The binder covers a two-part surface on a chorismate mutase from Methanococcaceae. One part is a helical face where hydrophobic side chains lie among glutamates and lysines. The other is a neighbouring loop that presents aspartates beside an isoleucine and a leucine.

Target sequence: MSSKKRLQTVRNSINEIDEQIIELMAKRTQLAPEIAKLKFSLDMDILDSSREKDVYAKTREISEKYGFDSEIAVKVMKILIEQNKELQIKQFEKLKSENTSTKSNIKSE

Starting minibinder, 85 residues: SMSEEEKRRQKREMLEVMRKLRDALAEAEASDDPTEEQMEEIRRYLLRLLSHFDHDEEEEKEVKRLSRRAYDVLGEYFRREEAKQ

A model of the two together, with the target as the first chain:
């Protein structure tokens, strides 16, 4: 197998892996509104410091299991978690709006 | 792992974000017709505040208090905008 053909084979593998990475990040991000709905119903705040520390601890544990740099993994997780918090804020504002409307309608009857 | 100076700098930045969020909330609460730009500003400051790692107990209480106040402002705005459509 020529080096050029081997290079193309590696590039195809990278492209396939990249697609899987994006798919999993999308699946994870889609859970952020669902988590926000649950937190709202339980009268919990979006800020949950102990849970966040657990997520980073688990991220480091998983990284070590797969021989991946844990500091890089934590940096990637920070970006995803910040995006997830933004989605949760937007979900909370929508739920707050609906909860206020429901109470207003009940009282006007 | 952060240096002590970097931790102090992040603390000062967080406290400044808290002041800015308080000011933005007060302005929106006093307004008869708050704008989408004001809501985006509140969302941005709130997101920065919620993304700060190293909250002590008193700071966490204040962050949660400001967060609930922000959701009230944002939710009322959302309700008004939905009613216009």

At the start, the binder's second and third helices lay against the helical face, and the third helix and the loop before it also reached the target's loop. A script chose each replacement and applied it to the best design so far, called the template. Replacements always refer to binder residues. All structures and binding effects described here were computed, and none was measured.

## Design 1: p.Asp72Trp

Asp72, on the binder's third helix, formed a salt bridge with target Lys96. After p.Asp72Trp, the binder was predicted to show a large loss in affinity relative to the template. No reliable bound arrangement emerged, possibly because tryptophan removed the charge pairing while adding considerable bulk.

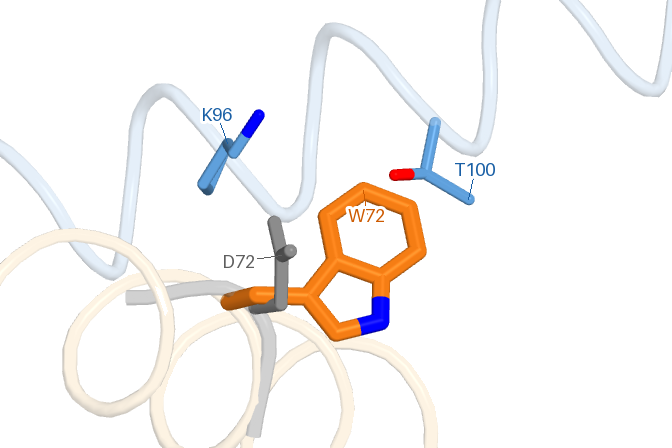
Close-up of p.Asp72Trp overlaid on the template pose, with the old side chain gray, the new one orange, and target Lys96 and Thr100 blue. Dashes in these pictures mark polar contacts in a single prediction; only those that persist from model to model count as bonds in the text.

## Design 2: p.Lys64Phe

Binder Lys64, also on the third helix, rested against Asp45 and Leu47 of the target loop. The p.Lys64Phe variant was expected to bind far more weakly than the template and could not be placed with confidence. Lysine can offer a flexible hydrocarbon stem to leucine and a positive tip to an acidic neighbour, a combination that a rigid ring presumably could not match.

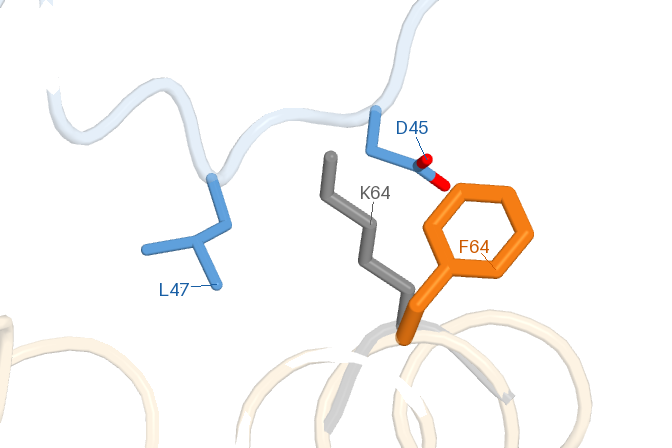
The p.Lys64Phe replacement on the template pose, beside target Asp45 and Leu47.

## Design 3: p.Arg43Glu

On the binder's second helix, Arg43 made a salt bridge with target Glu93. When p.Arg43Glu was modelled, it appeared to impair binding severely. The complex became uncertain, probably because reversing the charge replaced attraction with repulsion.

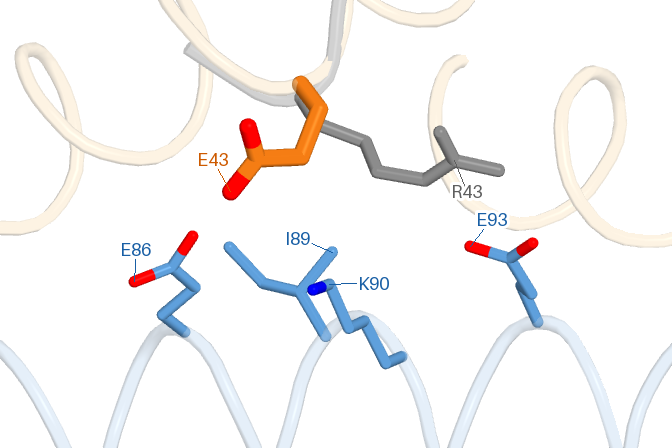
The p.Arg43Glu replacement on the template pose, with target Glu86, Ile89, Lys90 and Glu93.

## Design 4: p.Arg43Tyr

The same arginine, the partner of target Glu93, was exchanged for an aromatic residue. With p.Arg43Tyr, predicted binding got much worse than the template's, and no dependable interface was found. Tyrosine can donate a hydrogen bond, but that apparently did not substitute for a long, positively charged side chain.

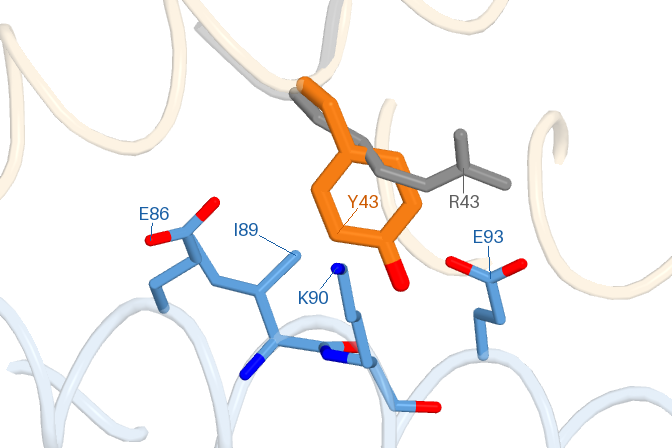
Target Glu86, Ile89, Lys90 and Glu93 around p.Arg43Tyr, overlaid on the template pose.

## Design 5: p.Ala26Ser

Ala26 sat on the binder's first helix and had no persistent contact with the target. The p.Ala26Ser variant was predicted to be about as good a binder as the template. Serine likewise stayed clear of the target, which probably explains why the added hydroxyl mattered little. The replacement was not kept.

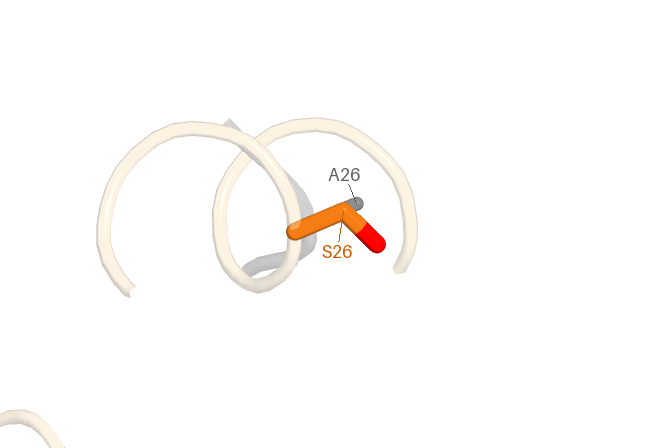
Close-up of p.Ala26Ser, with no target residue near enough to be drawn.

## Design 6: p.Arg68His

From the binder's third helix, Arg68 formed salt bridges with target Asp43 and Asp45 and a hydrogen bond to the Asp43 backbone. After p.Arg68His, computed affinity fell far below the template's. The binder had no well-defined placement. Histidine is shorter and mostly uncharged, so it probably could not span this acidic loop as arginine had.

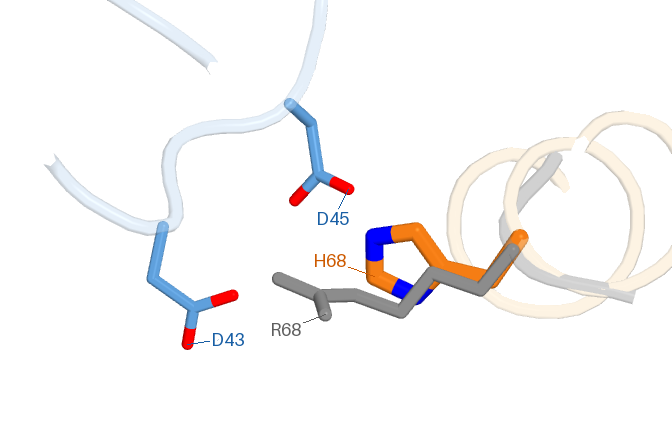
The p.Arg68His replacement on the template pose, with target Asp43 and Asp45.

## Design 7: p.Asp72Ala

Binder Asp72, paired with target Lys96, was trimmed to alanine. The p.Asp72Ala variant was expected to bind much more weakly than the template, and its contacts could not be assigned reliably. Since a small residue fared like tryptophan, the missing carboxylate was a likelier common cause than crowding.

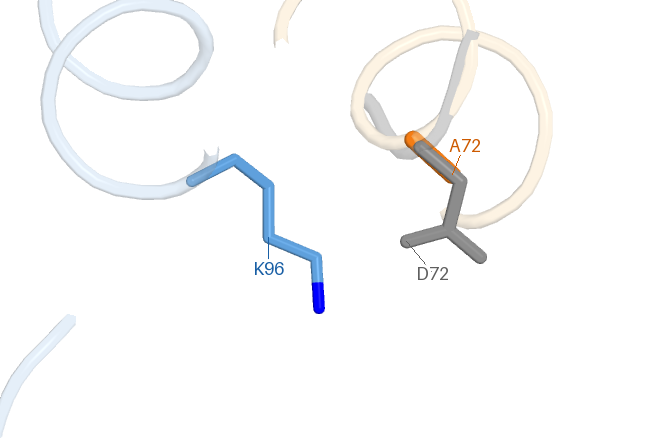
Target Lys96 beside p.Asp72Ala, overlaid on the template pose.

## Design 8: p.Leu46Val

Leu46, on the binder's second helix, lay against target Ile89. In the model, p.Leu46Val appeared to enhance binding, and this design became the template. Valine kept the Ile89 contact, while binder Arg79 gained a backbone hydrogen bond with target Ser97 and contact with target Thr100. The shorter hydrophobic side chain may have let the helices settle differently against the target.

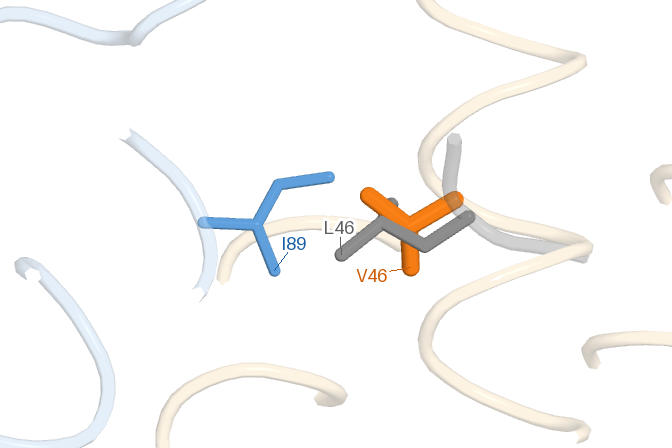
Close-up of p.Leu46Val with target Ile89.

## Design 9: p.Gly75Ser

Gly75, on the binder's third helix, only grazed target Glu93, Lys96 and Ser97. With p.Gly75Ser, predicted binding got much worse than that of the new template. No convincing complex formed, suggesting that the helices approached too closely here for even a small side chain.

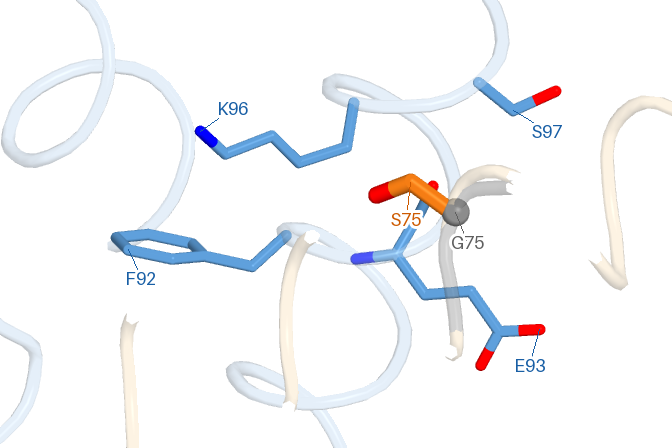
The p.Gly75Ser replacement on the template pose, with target Phe92, Glu93, Lys96 and Ser97.

## Design 10: p.Leu47Arg

Binder Leu47, on the second helix, nestled among target Glu82, Lys85, Glu86 and Ile89. The p.Leu47Arg variant was predicted to be a far worse binder than the template, with no trustworthy placement. Despite the nearby glutamates, this site seemed to favor a compact hydrophobic group that fits against isoleucine and the stems of the charged residues.

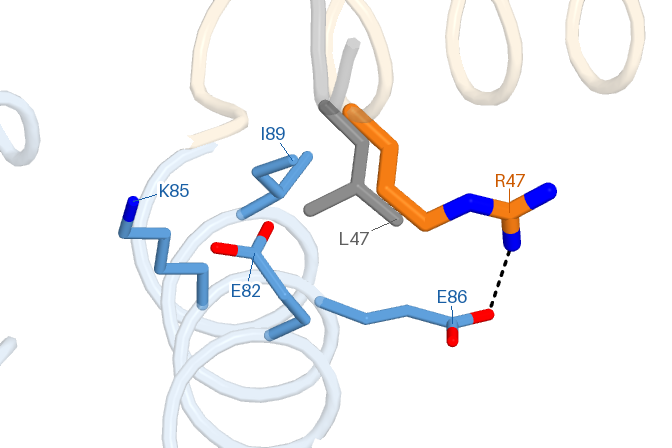
Close-up of p.Leu47Arg with target Glu82, Lys85, Glu86 and Ile89.

## Design 11: p.Gly75Met

Binder Gly75, in light contact with target Glu93, Lys96 and Ser97, received a long, flexible side chain. After p.Gly75Met, the binder showed a large predicted loss in affinity relative to the template. Its position on the target was unresolved. Polar serine and nonpolar methionine had fared alike, consistent with a shortage of room.

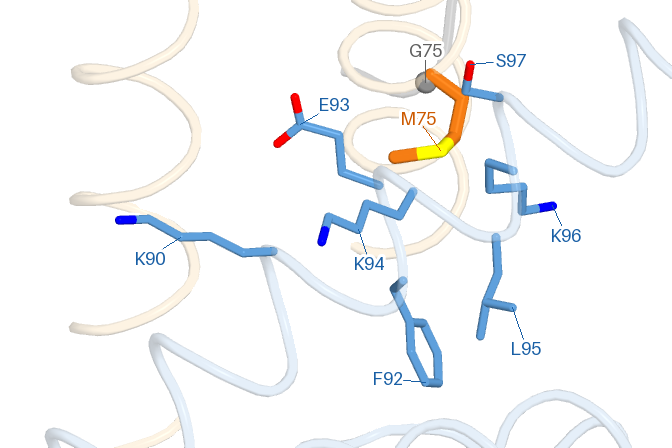
The p.Gly75Met replacement on the template pose, with target residues including Phe92, Glu93, Lys96 and Ser97.

## Design 12: p.Ser51Glu

Ser51, at the end of the binder's second helix, brushed target Glu82 and Lys85. The p.Ser51Glu variant was expected to bind far more weakly than the template. The model gave no firm interface. Repulsion from target Glu82, added bulk, or both may have outweighed any attraction to Lys85.

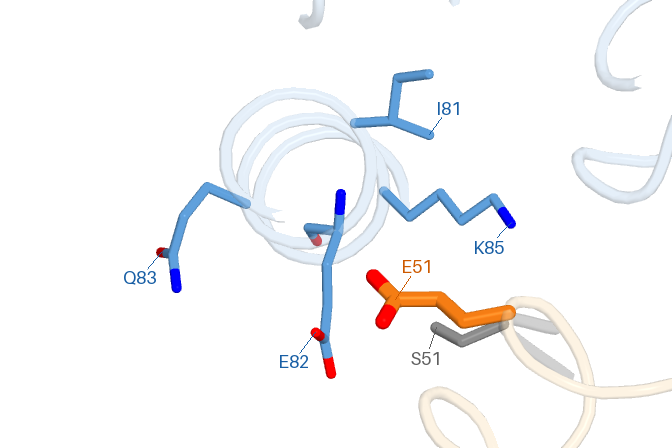
Target Ile81, Glu82, Gln83 and Lys85 around p.Ser51Glu, overlaid on the template pose.

## Design 13: p.Phe78Leu

Phe78, on the binder's third helix, leaned on target Glu93, Lys94 and Ser97. When modelled, p.Phe78Leu appeared to enhance binding, and it joined p.Leu46Val in the template. Leucine touched the same residues, while binder Arg79 lost its backbone hydrogen bond with target Ser97. These contacts did not explain the gain, though leucine may have fitted the surface more easily than a flat ring.

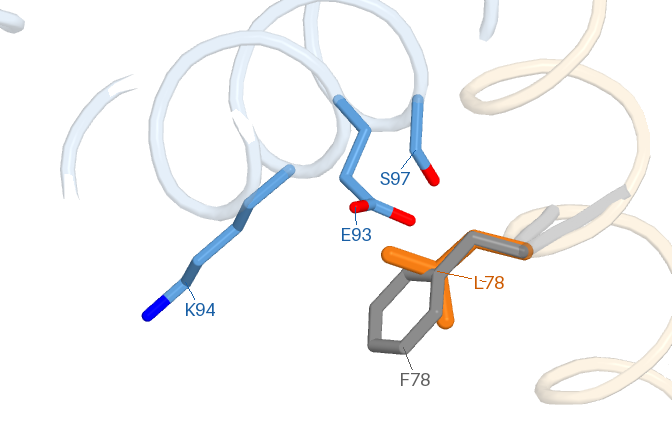
Close-up of p.Phe78Leu with target Glu93, Lys94 and Ser97.

## Design 14: p.His55Leu

His55, in the loop between the binder's second and third helices, by now made only glancing contact with target Leu47. With p.His55Leu, predicted binding got better, and the replacement was carried forward. Leucine itself still only skimmed that residue. Elsewhere, binder Ser51 and His52 settled against target Glu82, His52 with a hydrogen bond, while binder Phe53 lost contact with target Tyr56. The benefit was plausibly indirect, through a shift of the binder's loop.

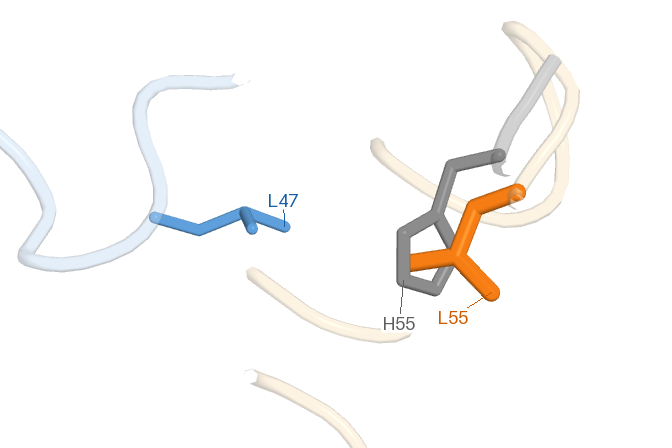
Close-up of p.His55Leu with target Leu47.

## Design 15: p.Ser51Thr

In the updated template, binder Ser51 sat against target Glu82. The p.Ser51Thr variant was predicted to be a worse binder. Threonine kept that contact, but binder His52 no longer packed against Glu82. The extra methyl group may have disturbed the close fit, and together with the glutamate result this suggested a preference for a small residue.

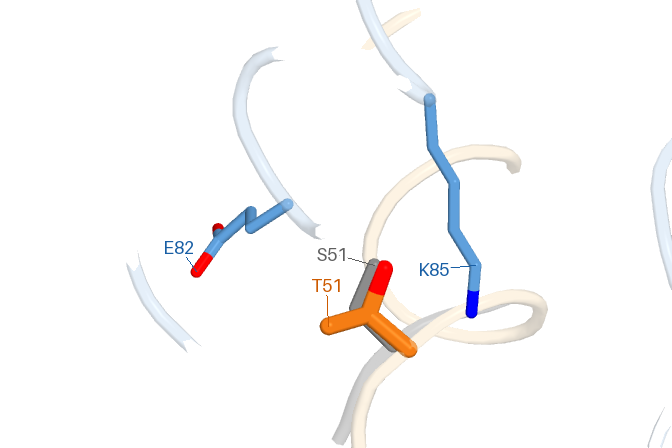
Close-up of p.Ser51Thr with target Glu82 and Lys85.

## Design 16: p.Tyr71Phe

Tyr71, on the binder's third helix, spanned both parts of the target surface, touching Ile46, Ile89, Phe92 and Lys96. After p.Tyr71Phe, computed affinity dropped far below the template's, and the binding mode became uncertain. Only the hydroxyl had been removed, which suggested a polar role for it, although the template's contacts showed no hydrogen bond to account for the effect.

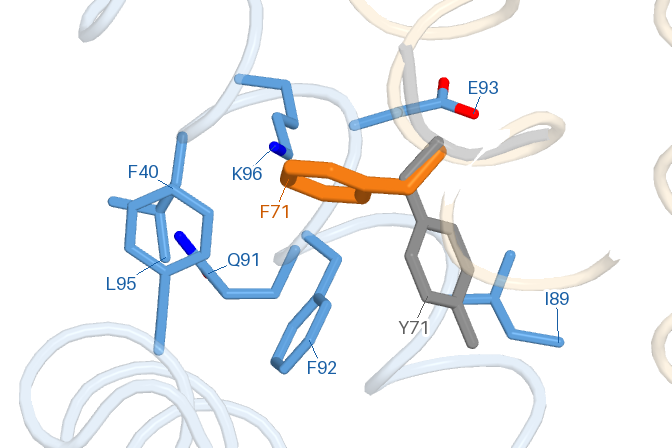
The p.Tyr71Phe replacement on the template pose, with target residues including Phe40, Ile89, Phe92 and Lys96.

## Design 17: p.Leu47Tyr

Binder Leu47, surrounded by target Glu82, Lys85, Glu86 and Ile89, was exchanged for tyrosine. The p.Leu47Tyr variant was expected to bind much more weakly than the template. Tyrosine retained the glutamate contacts but lost Lys85 and Ile89. Binder His52 also let go of target Glu82, and binder Leu78 of target Glu93. Like arginine, the ring was probably too large, and it seemed to unsettle both ends of the interface.

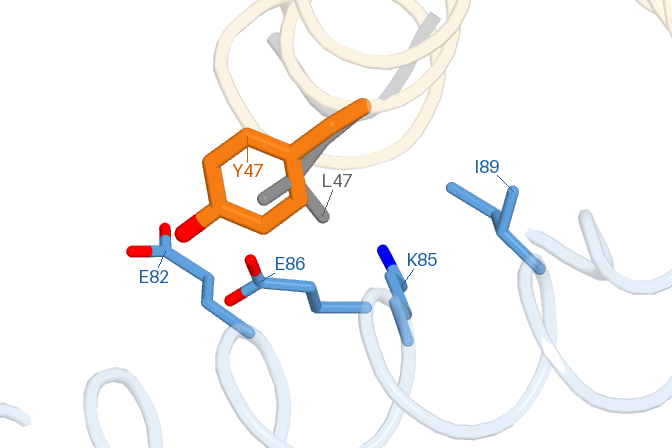
Close-up of p.Leu47Tyr with target Glu82, Lys85, Glu86 and Ile89.

## Design 18: p.Arg43Met

Binder Arg43 still formed its salt bridge with target Glu93. In the model, p.Arg43Met appeared to impair binding severely relative to the template, leaving no credible bound arrangement. Methionine offers length and flexibility without charge. Taken with glutamate and tyrosine, it pointed to the positive charge as the likely requirement.

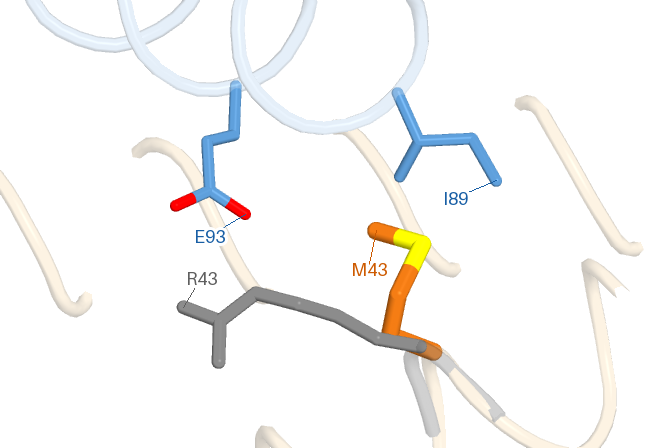
Target Ile89 and Glu93 beside p.Arg43Met, overlaid on the template pose.

## The resulting binder and the target's preferences

Design 14 was the best overall, combining p.Leu46Val + p.His55Leu + p.Phe78Leu. It was predicted to bind far better than the starting design, and its interface was modelled with confidence.

Final sequence: SMSEEEKRRQKREMLEVMRKLRDALAEAEASDDPTEEQMEEIRRYVLRLLSHFDLDEEEEKEVKRLSRRAYDVLGEYLRREEAKQ

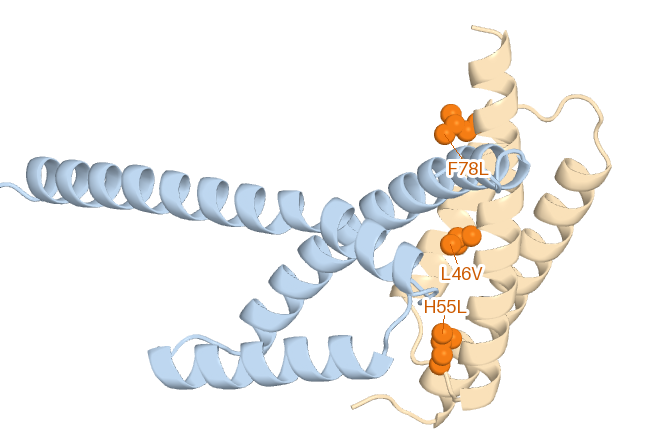
The whole final complex, with the target pale blue, the binder pale orange and the side chains that differ from the start as orange spheres.

The predictions favored a closely fitted hydrophobic centre flanked by complementary charges. Binder Val46, Leu47, Leu50 and Tyr71 gathered around target Ile89, with leucine preferred at position 47 and tyrosine, hydroxyl included, at 71. Around them, the models favored positive binder side chains at 43, facing target Glu93, and at 64 and 68, facing the acidic target loop, along with a carboxylate at 72 for target Lys96. Binder Leu50, Glu60, Val63 and Leu74 also lined the interface but were never varied.

The predicted gains came from modest aliphatic residues in the binder: valine at 46 and leucine at 55 and 78. The models also preferred glycine at 75 and serine at 51, where the neighbouring His52 could engage target Glu82. They argued against removing any salt bridge, enlarging binder positions 47, 51 or 75, or trading Lys64 for an aromatic ring.